# Mutating a nanobody against an anti-sigma factor antagonist

The target is an anti-sigma factor antagonist from a Rhodospirillaceae bacterium, possibly one domain of the full protein.

Target sequence: MEMNLEEVGSISRFILNGKLDAKGAEQIELRFTAAVSGRTKVAIDLAAVDYISSIGIRILVVAGKTVARRGGKLVMFSASETVAKILMAAGVTDFLPLLEDWAAASQSFA

Starting nanobody: EVQLVESGGGLVQAGGSLRLSCVASGIDLSDDGMAWYRQPPGNERDWVATIFDDLTLYADSVKGRFTVSRDNAKNTLYLQMNSLEPEDTATYYCWDFDRDIWGQGTLVTVSS

Predicted complex (target, then binder):
Amino acid sequence: MEMNLEEVGSISRFILNGKLDAKGAEQIELRFTAAVSGRTKVAIDLAAVDYISSIGIRILVVAGKTVARRGGKLVMFSASETVAKILMAAGVTDFLPLLEDWAAASQSFA
Amino acid sequence: EVQLVESGGGLVQAGGSLRLSCVASGIDLSDDGMAWYRQPPGNERDWVATIFDDLTLYADSVKGRFTVSRDNAKNTLYLQMNSLEPEDTATYYCWDFDRDIWGQGTLVTVSS
């Protein structure tokens, strides 16, 4: 699991690549949590995420709560069908918006 | 053999309470994401609650009335259901979504 951060205007785009499972979460969690803390417009790019486990979901939900506590918003976008179904089935999309693409994600902050 | 077995269902009057249990055998639930689903008679399964470690999420229809928890020492997932309504009548299933394993279900009937 790799993570890259792009600042696009005022929006922080977190690009995840690989499997966000227990091992993938361990590889990025400290850096991801630190980078999210203090940002208010966070967009998680899931286009290159092959799989997400409950531990990976927990990291995203905790990050969303951290951003919301600061009056901000965390959204996800471009999930594969498999990843999208898991997020929906676990009830996460009631909490964190899952949007179709970057255009939709960037517009959600307007 | 890997199994999830729900128990604690039954007939209860509206306003009553029940506690459902989901006991796992053949696997350790400690690090798994777990959920409760329910299937009302003649309908599809609906999401009820999810637990990841110490984080919990609830469907709006049950929020404030239901509490999901687990006891790792007993390898058991719980659903405490309070202020039950006739609309809560369903077969309740536990689901280990990291392993994609479902229990057989336990029937809850809430009479008016």
């Amino acid at each position: 699991m790799e993570m890259n951060l792009e600042e696009v205007g005022s929006i922080s785009r977190f690009i995840l690549n690989g499997k966000l499972d227990a091992k993938g979460a361990e590889q990025i969690e400290l850096r991801f949590t630190a980078a999210v803390s203090g940002r208010t417009k966070v967009a998680i790019d899931l286009a290159a995420v092959d799989y997400i486990s409950s531990i990976g979901i927990r990291i995203l939900v905790v990050a969303g709560k951290t951003v919301a506590r600061r009056g901000g918003k965390l959204v996800m976008f471009s999930a594969s069908e498999t990843v999208a179904k898991i997020l929906m089935a676990a009830g996460v999309t009631d909490f964190l918006p899952l949007l179709e693409d970057w255009a939709a994600a960037s517009q959600s902050f307007a | 053999e890997v199994q999830l077995v729900e128990s604690g269902g039954g007939l209860v009057q509206a306003g009553g309470s029940l506690r459902l249990s989901c006991v796992a055998s053949g696997i350790d639930l400690s690090d798994d994401g777990m959920a409760w689903y329910r299937q009302p008679p003649g309908n599809e399964r609906d999401w009820v609650a999810t637990i990841f470690d110490d984080l919990t999420l609830y469907a709006d229809s049950v929020k404030g009335r239901f509490t999901v928890s687990r006891d790792n020492a007993k390898n058991t997932l719980y659903l405490q259901m309070n202020s039950l309504e006739p609309e809560d009548t369903a077969t309740y299933y536990c689901w280990d979504f990291d392993r994609d394993i479902w229990g057989q279900g336990t029937l809850v009937t809430v009479s008016s």

The site on the target is mostly helical. One stretch, Y51 to K65, mixes serines, aliphatic residues and the basic R58 and K65. The other, M88 to F95, is largely nonpolar.

All structures and binding effects described here are computed, not measured in a laboratory. Numbering is sequential along each chain and follows no antibody scheme. Mutations are always in the nanobody, and each design is built on and compared with the best design so far.

## L57P

L57, in CDR2, rests against target V92 and F95. All told, the L57P variant is predicted to bind much more weakly. No reliable complex emerges, perhaps because proline shortens the nonpolar reach and constrains the backbone.

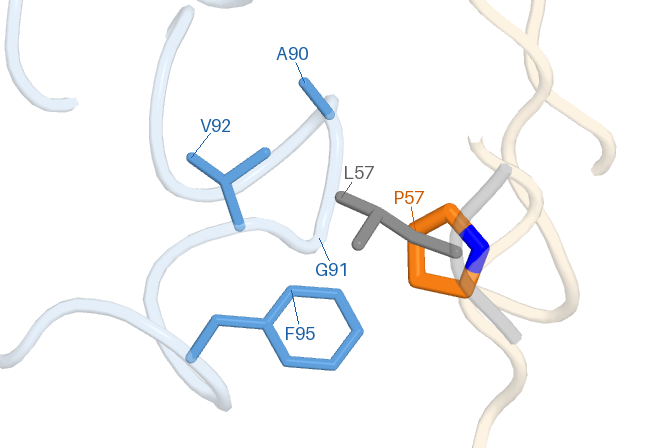
L57P near target V92 and F95, with the old side chain gray, the new one orange and target residues blue. Here and below, any dashes link polar atoms that lie close in one sampled model; some don't hold up in repeat predictions, and the text doesn't count them.

## D98I

D98, in CDR3, hydrogen-bonds to both backbone and side chain of target S54. The modelled interface after D98I is far less stable. The nanobody has no dependable placement, plausibly because an isoleucine side chain cannot accept hydrogen bonds.

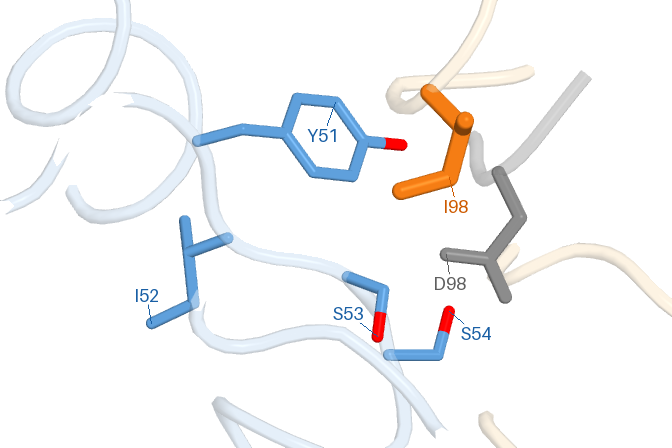
D98I beside target Y51, I52, S53 and S54.

## T50N/L57V

T50 hydrogen-bonds to the backbone of target A90, while L57 meets target V92 and F95. Predicted binding under T50N/L57V is severely impaired. The bound arrangement is uncertain, and either mutation could be responsible.

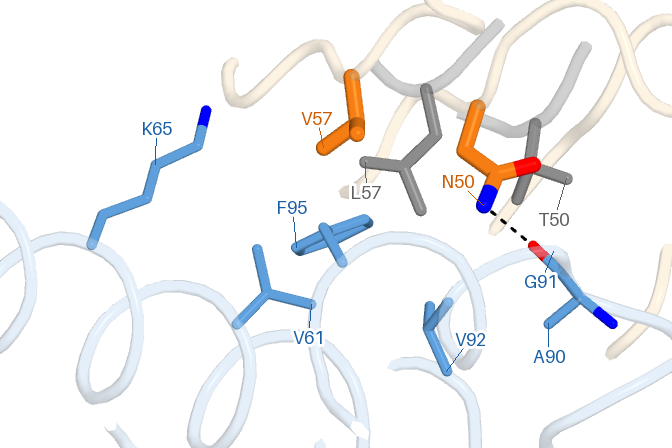
T50N/L57V near target A90, V92 and F95.

## D32S/D53N/L55N/L57K

D32 grazes target S54, and D53 forms a salt bridge with target R58. L55 lies against target R58, V61 and K65, and L57 against target V92 and F95. Once these mutations are in the sequence, expected affinity is much lower. No convincing complex forms, and replacing two leucines with polar residues may contribute.

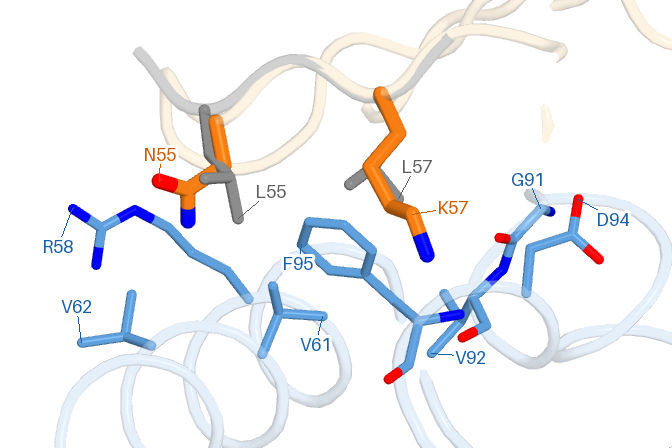
L55N/L57K laid onto the earlier design's pose, near target R58, V61, V92 and F95.

## D31E/G33A

In CDR1, D31 brushes target S54, and the G33 backbone hydrogen-bonds to it. The D31E/G33A variant is predicted to bind more weakly. Binder E31 has no lasting contact, A33 loses the hydrogen bond, and packing shifts elsewhere. The added methyl group may hinder close approach to the serine.

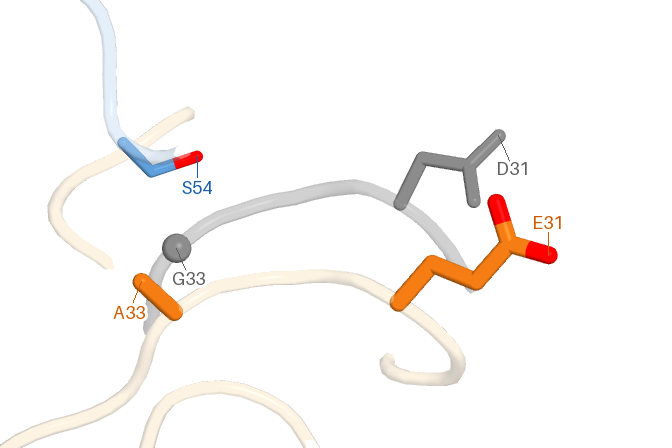
D31E/G33A beside target S54.

## G33N/F52H

G33 bonds to target S54, and F52 covers target I57 and R58. The computed interface after G33N/F52H is much less stable. With no trustworthy geometry, crowding at 33 and added polarity at 52 remain only possible causes.

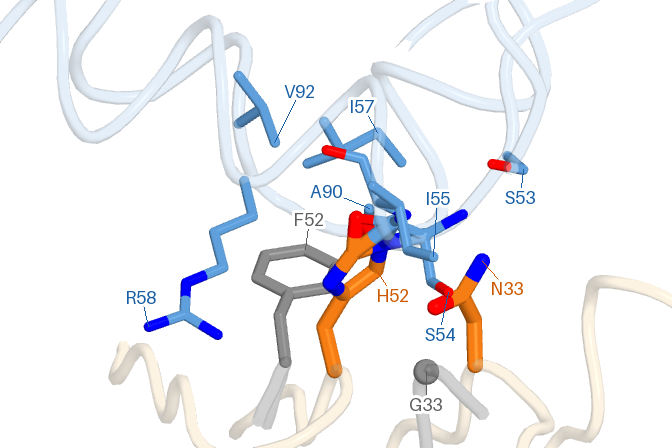
G33N/F52H near target S54, I57 and R58.

## D32H/L55V

D32 skims target S54, while L55 contacts target R58, V61 and K65. Predicted binding under D32H/L55V is improved, and both mutations are carried forward. H32 remains peripheral, and V55 keeps target R58 and V61. Binder W47 gains contact with target D94, and L57 with target V61. The shorter valine may let its neighbours settle closer, though its effect is not isolated.

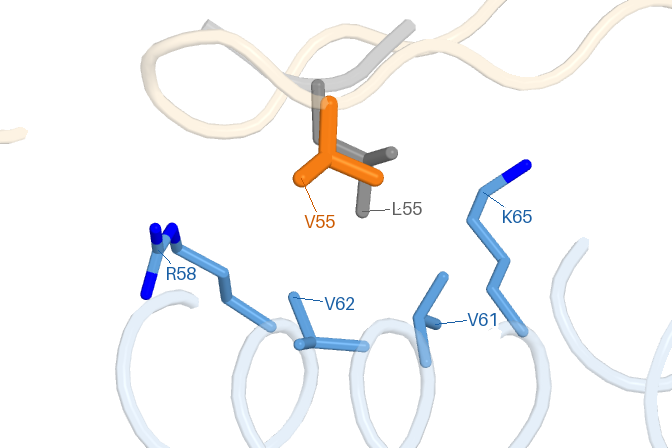
L55V among target R58, V61, V62 and K65.

## D31S/T50S/F97S/D98S

D31 lightly touches target S54 and I55. T50 bonds to target A90, D98 bonds to target S54, and F97 leans on both partners. All told, this variant is expected to bind far more weakly. Binder S50 keeps its hydrogen bond, but S97 and S98 disengage, pointing to CDR3 as the likely source of the loss.

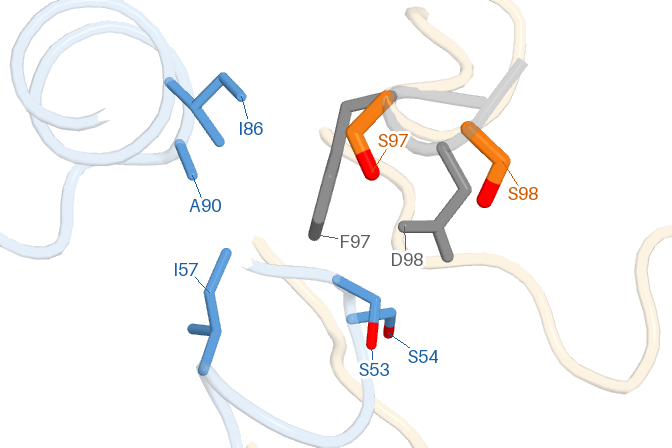
F97S/D98S near target S54, I57 and A90.

## T50Y/F52V/L57E/F97Y

T50 bonds to target A90, and F97 contacts target S54 and A90. F52 covers target S54, I57 and R58, and L57 meets target V61, V92 and F95. The modelled interface after these mutations is far less stable. No clear binding mode remains. Bulk at 50 and charge at 57 are plausible liabilities.

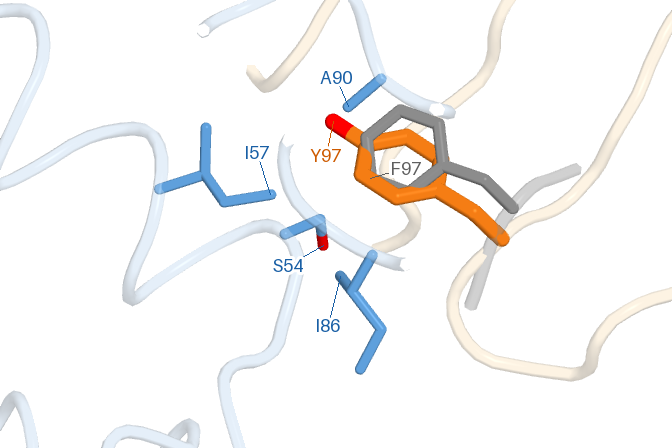
F97Y near target S54, I57, I86 and A90.

## F52H/D53E/T56S/L57Y

F52 and L57 cover the same two patches, D53 pairs with target R58, and T56 grazes target K65. Predicted binding under these mutations is greatly impaired. Yet binder E53 keeps the salt bridge, and H52, S56 and Y57 add hydrogen bonds to target S54, K65 and A90, respectively. The contacts do not explain the loss.

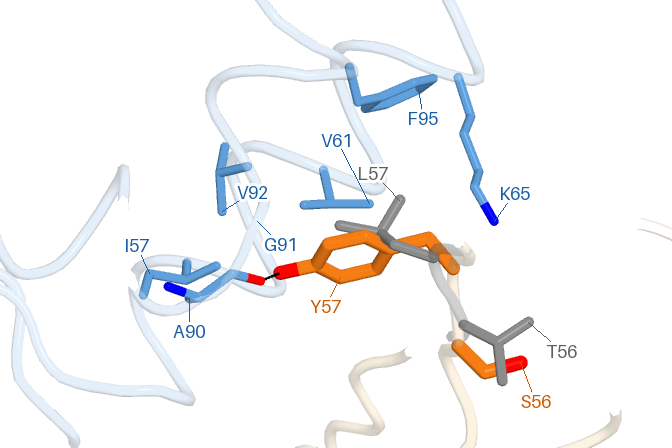
T56S/L57Y near target V61, K65, A90 and V92.

## D98Q

D98 holds target S54 through hydrogen bonds. Once D98Q is in the sequence, computed affinity is lower. The glutamine instead bonds to target Y51 and rests on target S53. These contacts apparently cannot replace the fit of a short carboxylate against target S54.

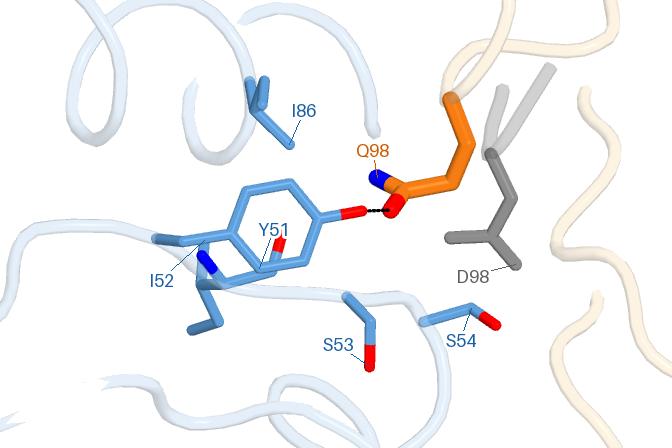
D98Q near target Y51, S53 and S54.

## T50A/D53S

T50 bonds to the backbone of target A90, and D53 pairs with target R58. The T50A/D53S variant is predicted to bind more weakly. Both polar links disappear, and extra packing by binder F52 and F97 seems insufficient to compensate.

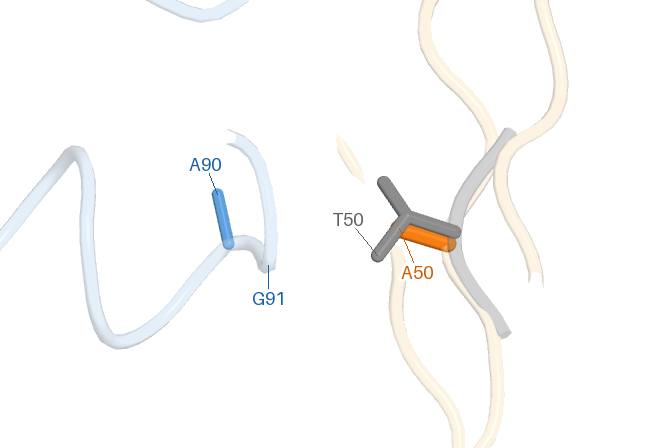
T50A beside target A90 and G91.

## F52L

F52 lies across target S54, I57 and R58. The modelled interface after F52L is more stable, and the mutation joins the best design so far. Leucine touches the same residues, so the aromatic ring appears unnecessary. A smaller, still nonpolar side chain may fit this helix more comfortably.

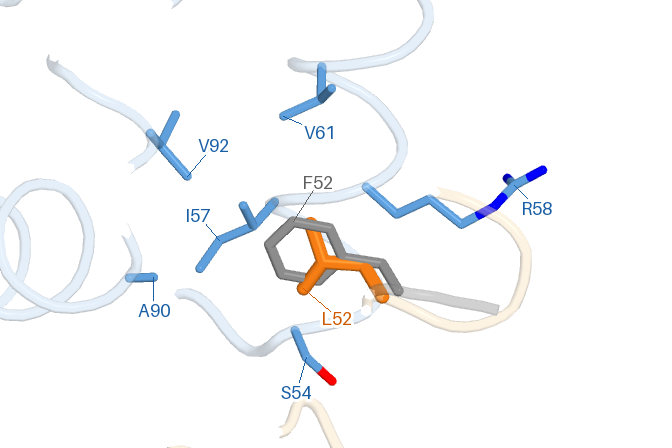
F52L against target S54, I57 and R58.

## D28I/S30E/H32N/D53G

D28 and S30 make no persistent contact, H32 brushes target S54, and D53 pairs with target R58. Predicted binding under these mutations is roughly preserved, and they are not kept. Position 53 loses its salt bridge, while F97 gains contact with target I86. That bridge may be dispensable because binder D54 also pairs with the arginine.

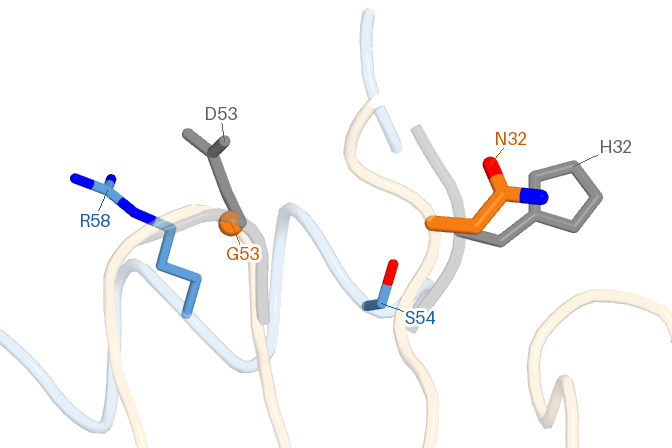
H32N/D53G near target S54 and R58.

## G33T/D53Y/D54T/D98N

G33 and D98 bond to target S54, while D53 and D54 pair with target R58. With these mutations in place, expected affinity is much lower. The nanobody cannot be placed reliably, possibly because both polar anchoring sites are disturbed at once.

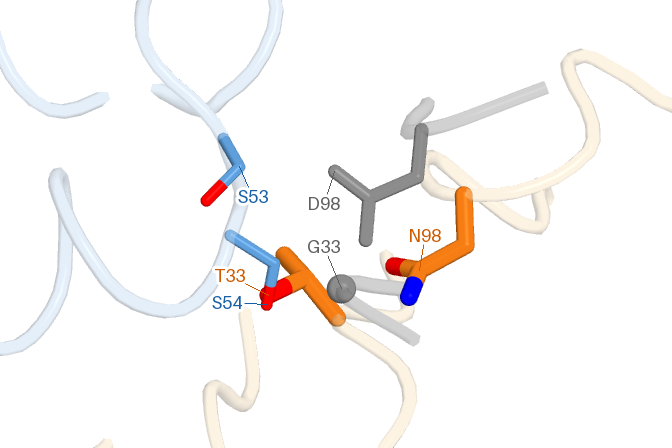
G33T/D98N beside target S53 and S54.

## S30E/F97L/R99L/D100N

F97 contacts target S54 and A90, whereas S30, R99 and D100 have no steady partner on the target. All told, this variant is predicted to bind more strongly, and it becomes the best design so far. L97 retains only target S54, and the other new residues stay unengaged. The contacts neither explain the gain nor single out a mutation.

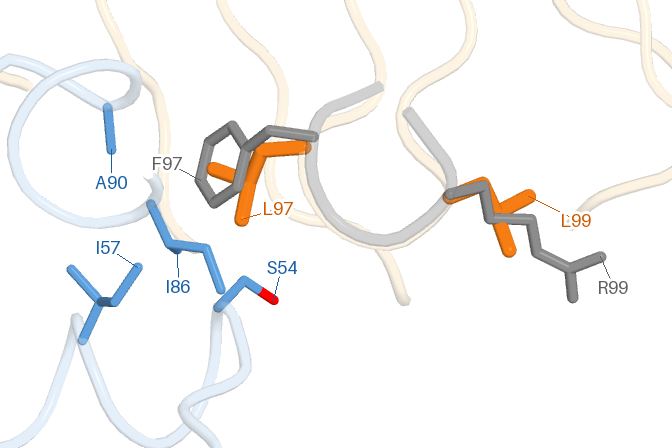
F97L/R99L with target S54, I57, I86 and A90.

## L52Q/D98Q

L52 covers target S54, I57 and R58, and D98 bonds to target S54. The computed interface after L52Q/D98Q is far less stable. No credible complex remains. D98Q alone costs less in an earlier design, suggesting that a polar residue at 52 adds to the damage.

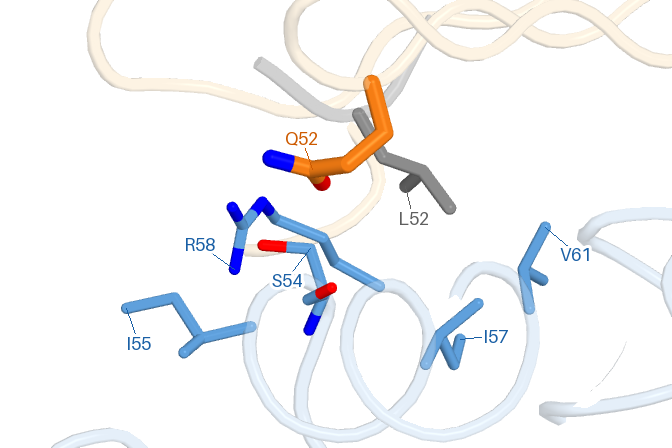
L52Q near target S54, I57 and R58.

## The resulting design and what the target favors

The best design overall carries S30E/D32H/F52L/L55V/F97L/R99L/D100N. It is predicted to bind far better than the starting nanobody, with a confidently modelled interface.

Final sequence: EVQLVESGGGLVQAGGSLRLSCVASGIDLEDHGMAWYRQPPGNERDWVATILDDVTLYADSVKGRFTVSRDNAKNTLYLQMNSLEPEDTATYYCWDLDLNIWGQGTLVTVSS

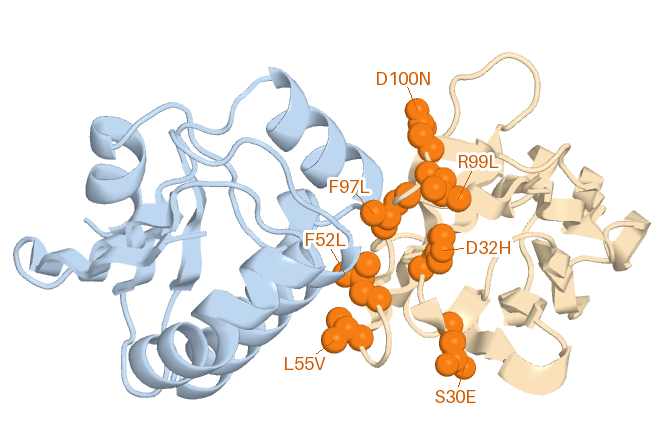
The final complex, with the target pale blue, the binder pale orange and side chains that differ from the start as orange spheres.

The predictions favor closely fitted hydrogen bonds to target S54, from glycine at binder position 33 and especially aspartate at 98. Binder Y37, W47 and T50 bond to the backbone of target A89 and A90, with binder W95 packed alongside, although of these only T50 is varied. Aspartates at binder positions 53 and 54 complement target R58, and the first appears replaceable.

Around these polar links, the predictions favor aliphatic side chains on the binder: leucine at 52 against target I57 and R58, and leucine at 57 against target V61, V92 and F95. Valine at 55 and leucine at 97 also suit the site, though each is supported only alongside other mutations.

The clearest changes to avoid are proline at binder position 57 and replacement of D98. Combined mutations also argue against enlarging G33 or placing polar residues at 52, 57 and 97, even where they add hydrogen bonds.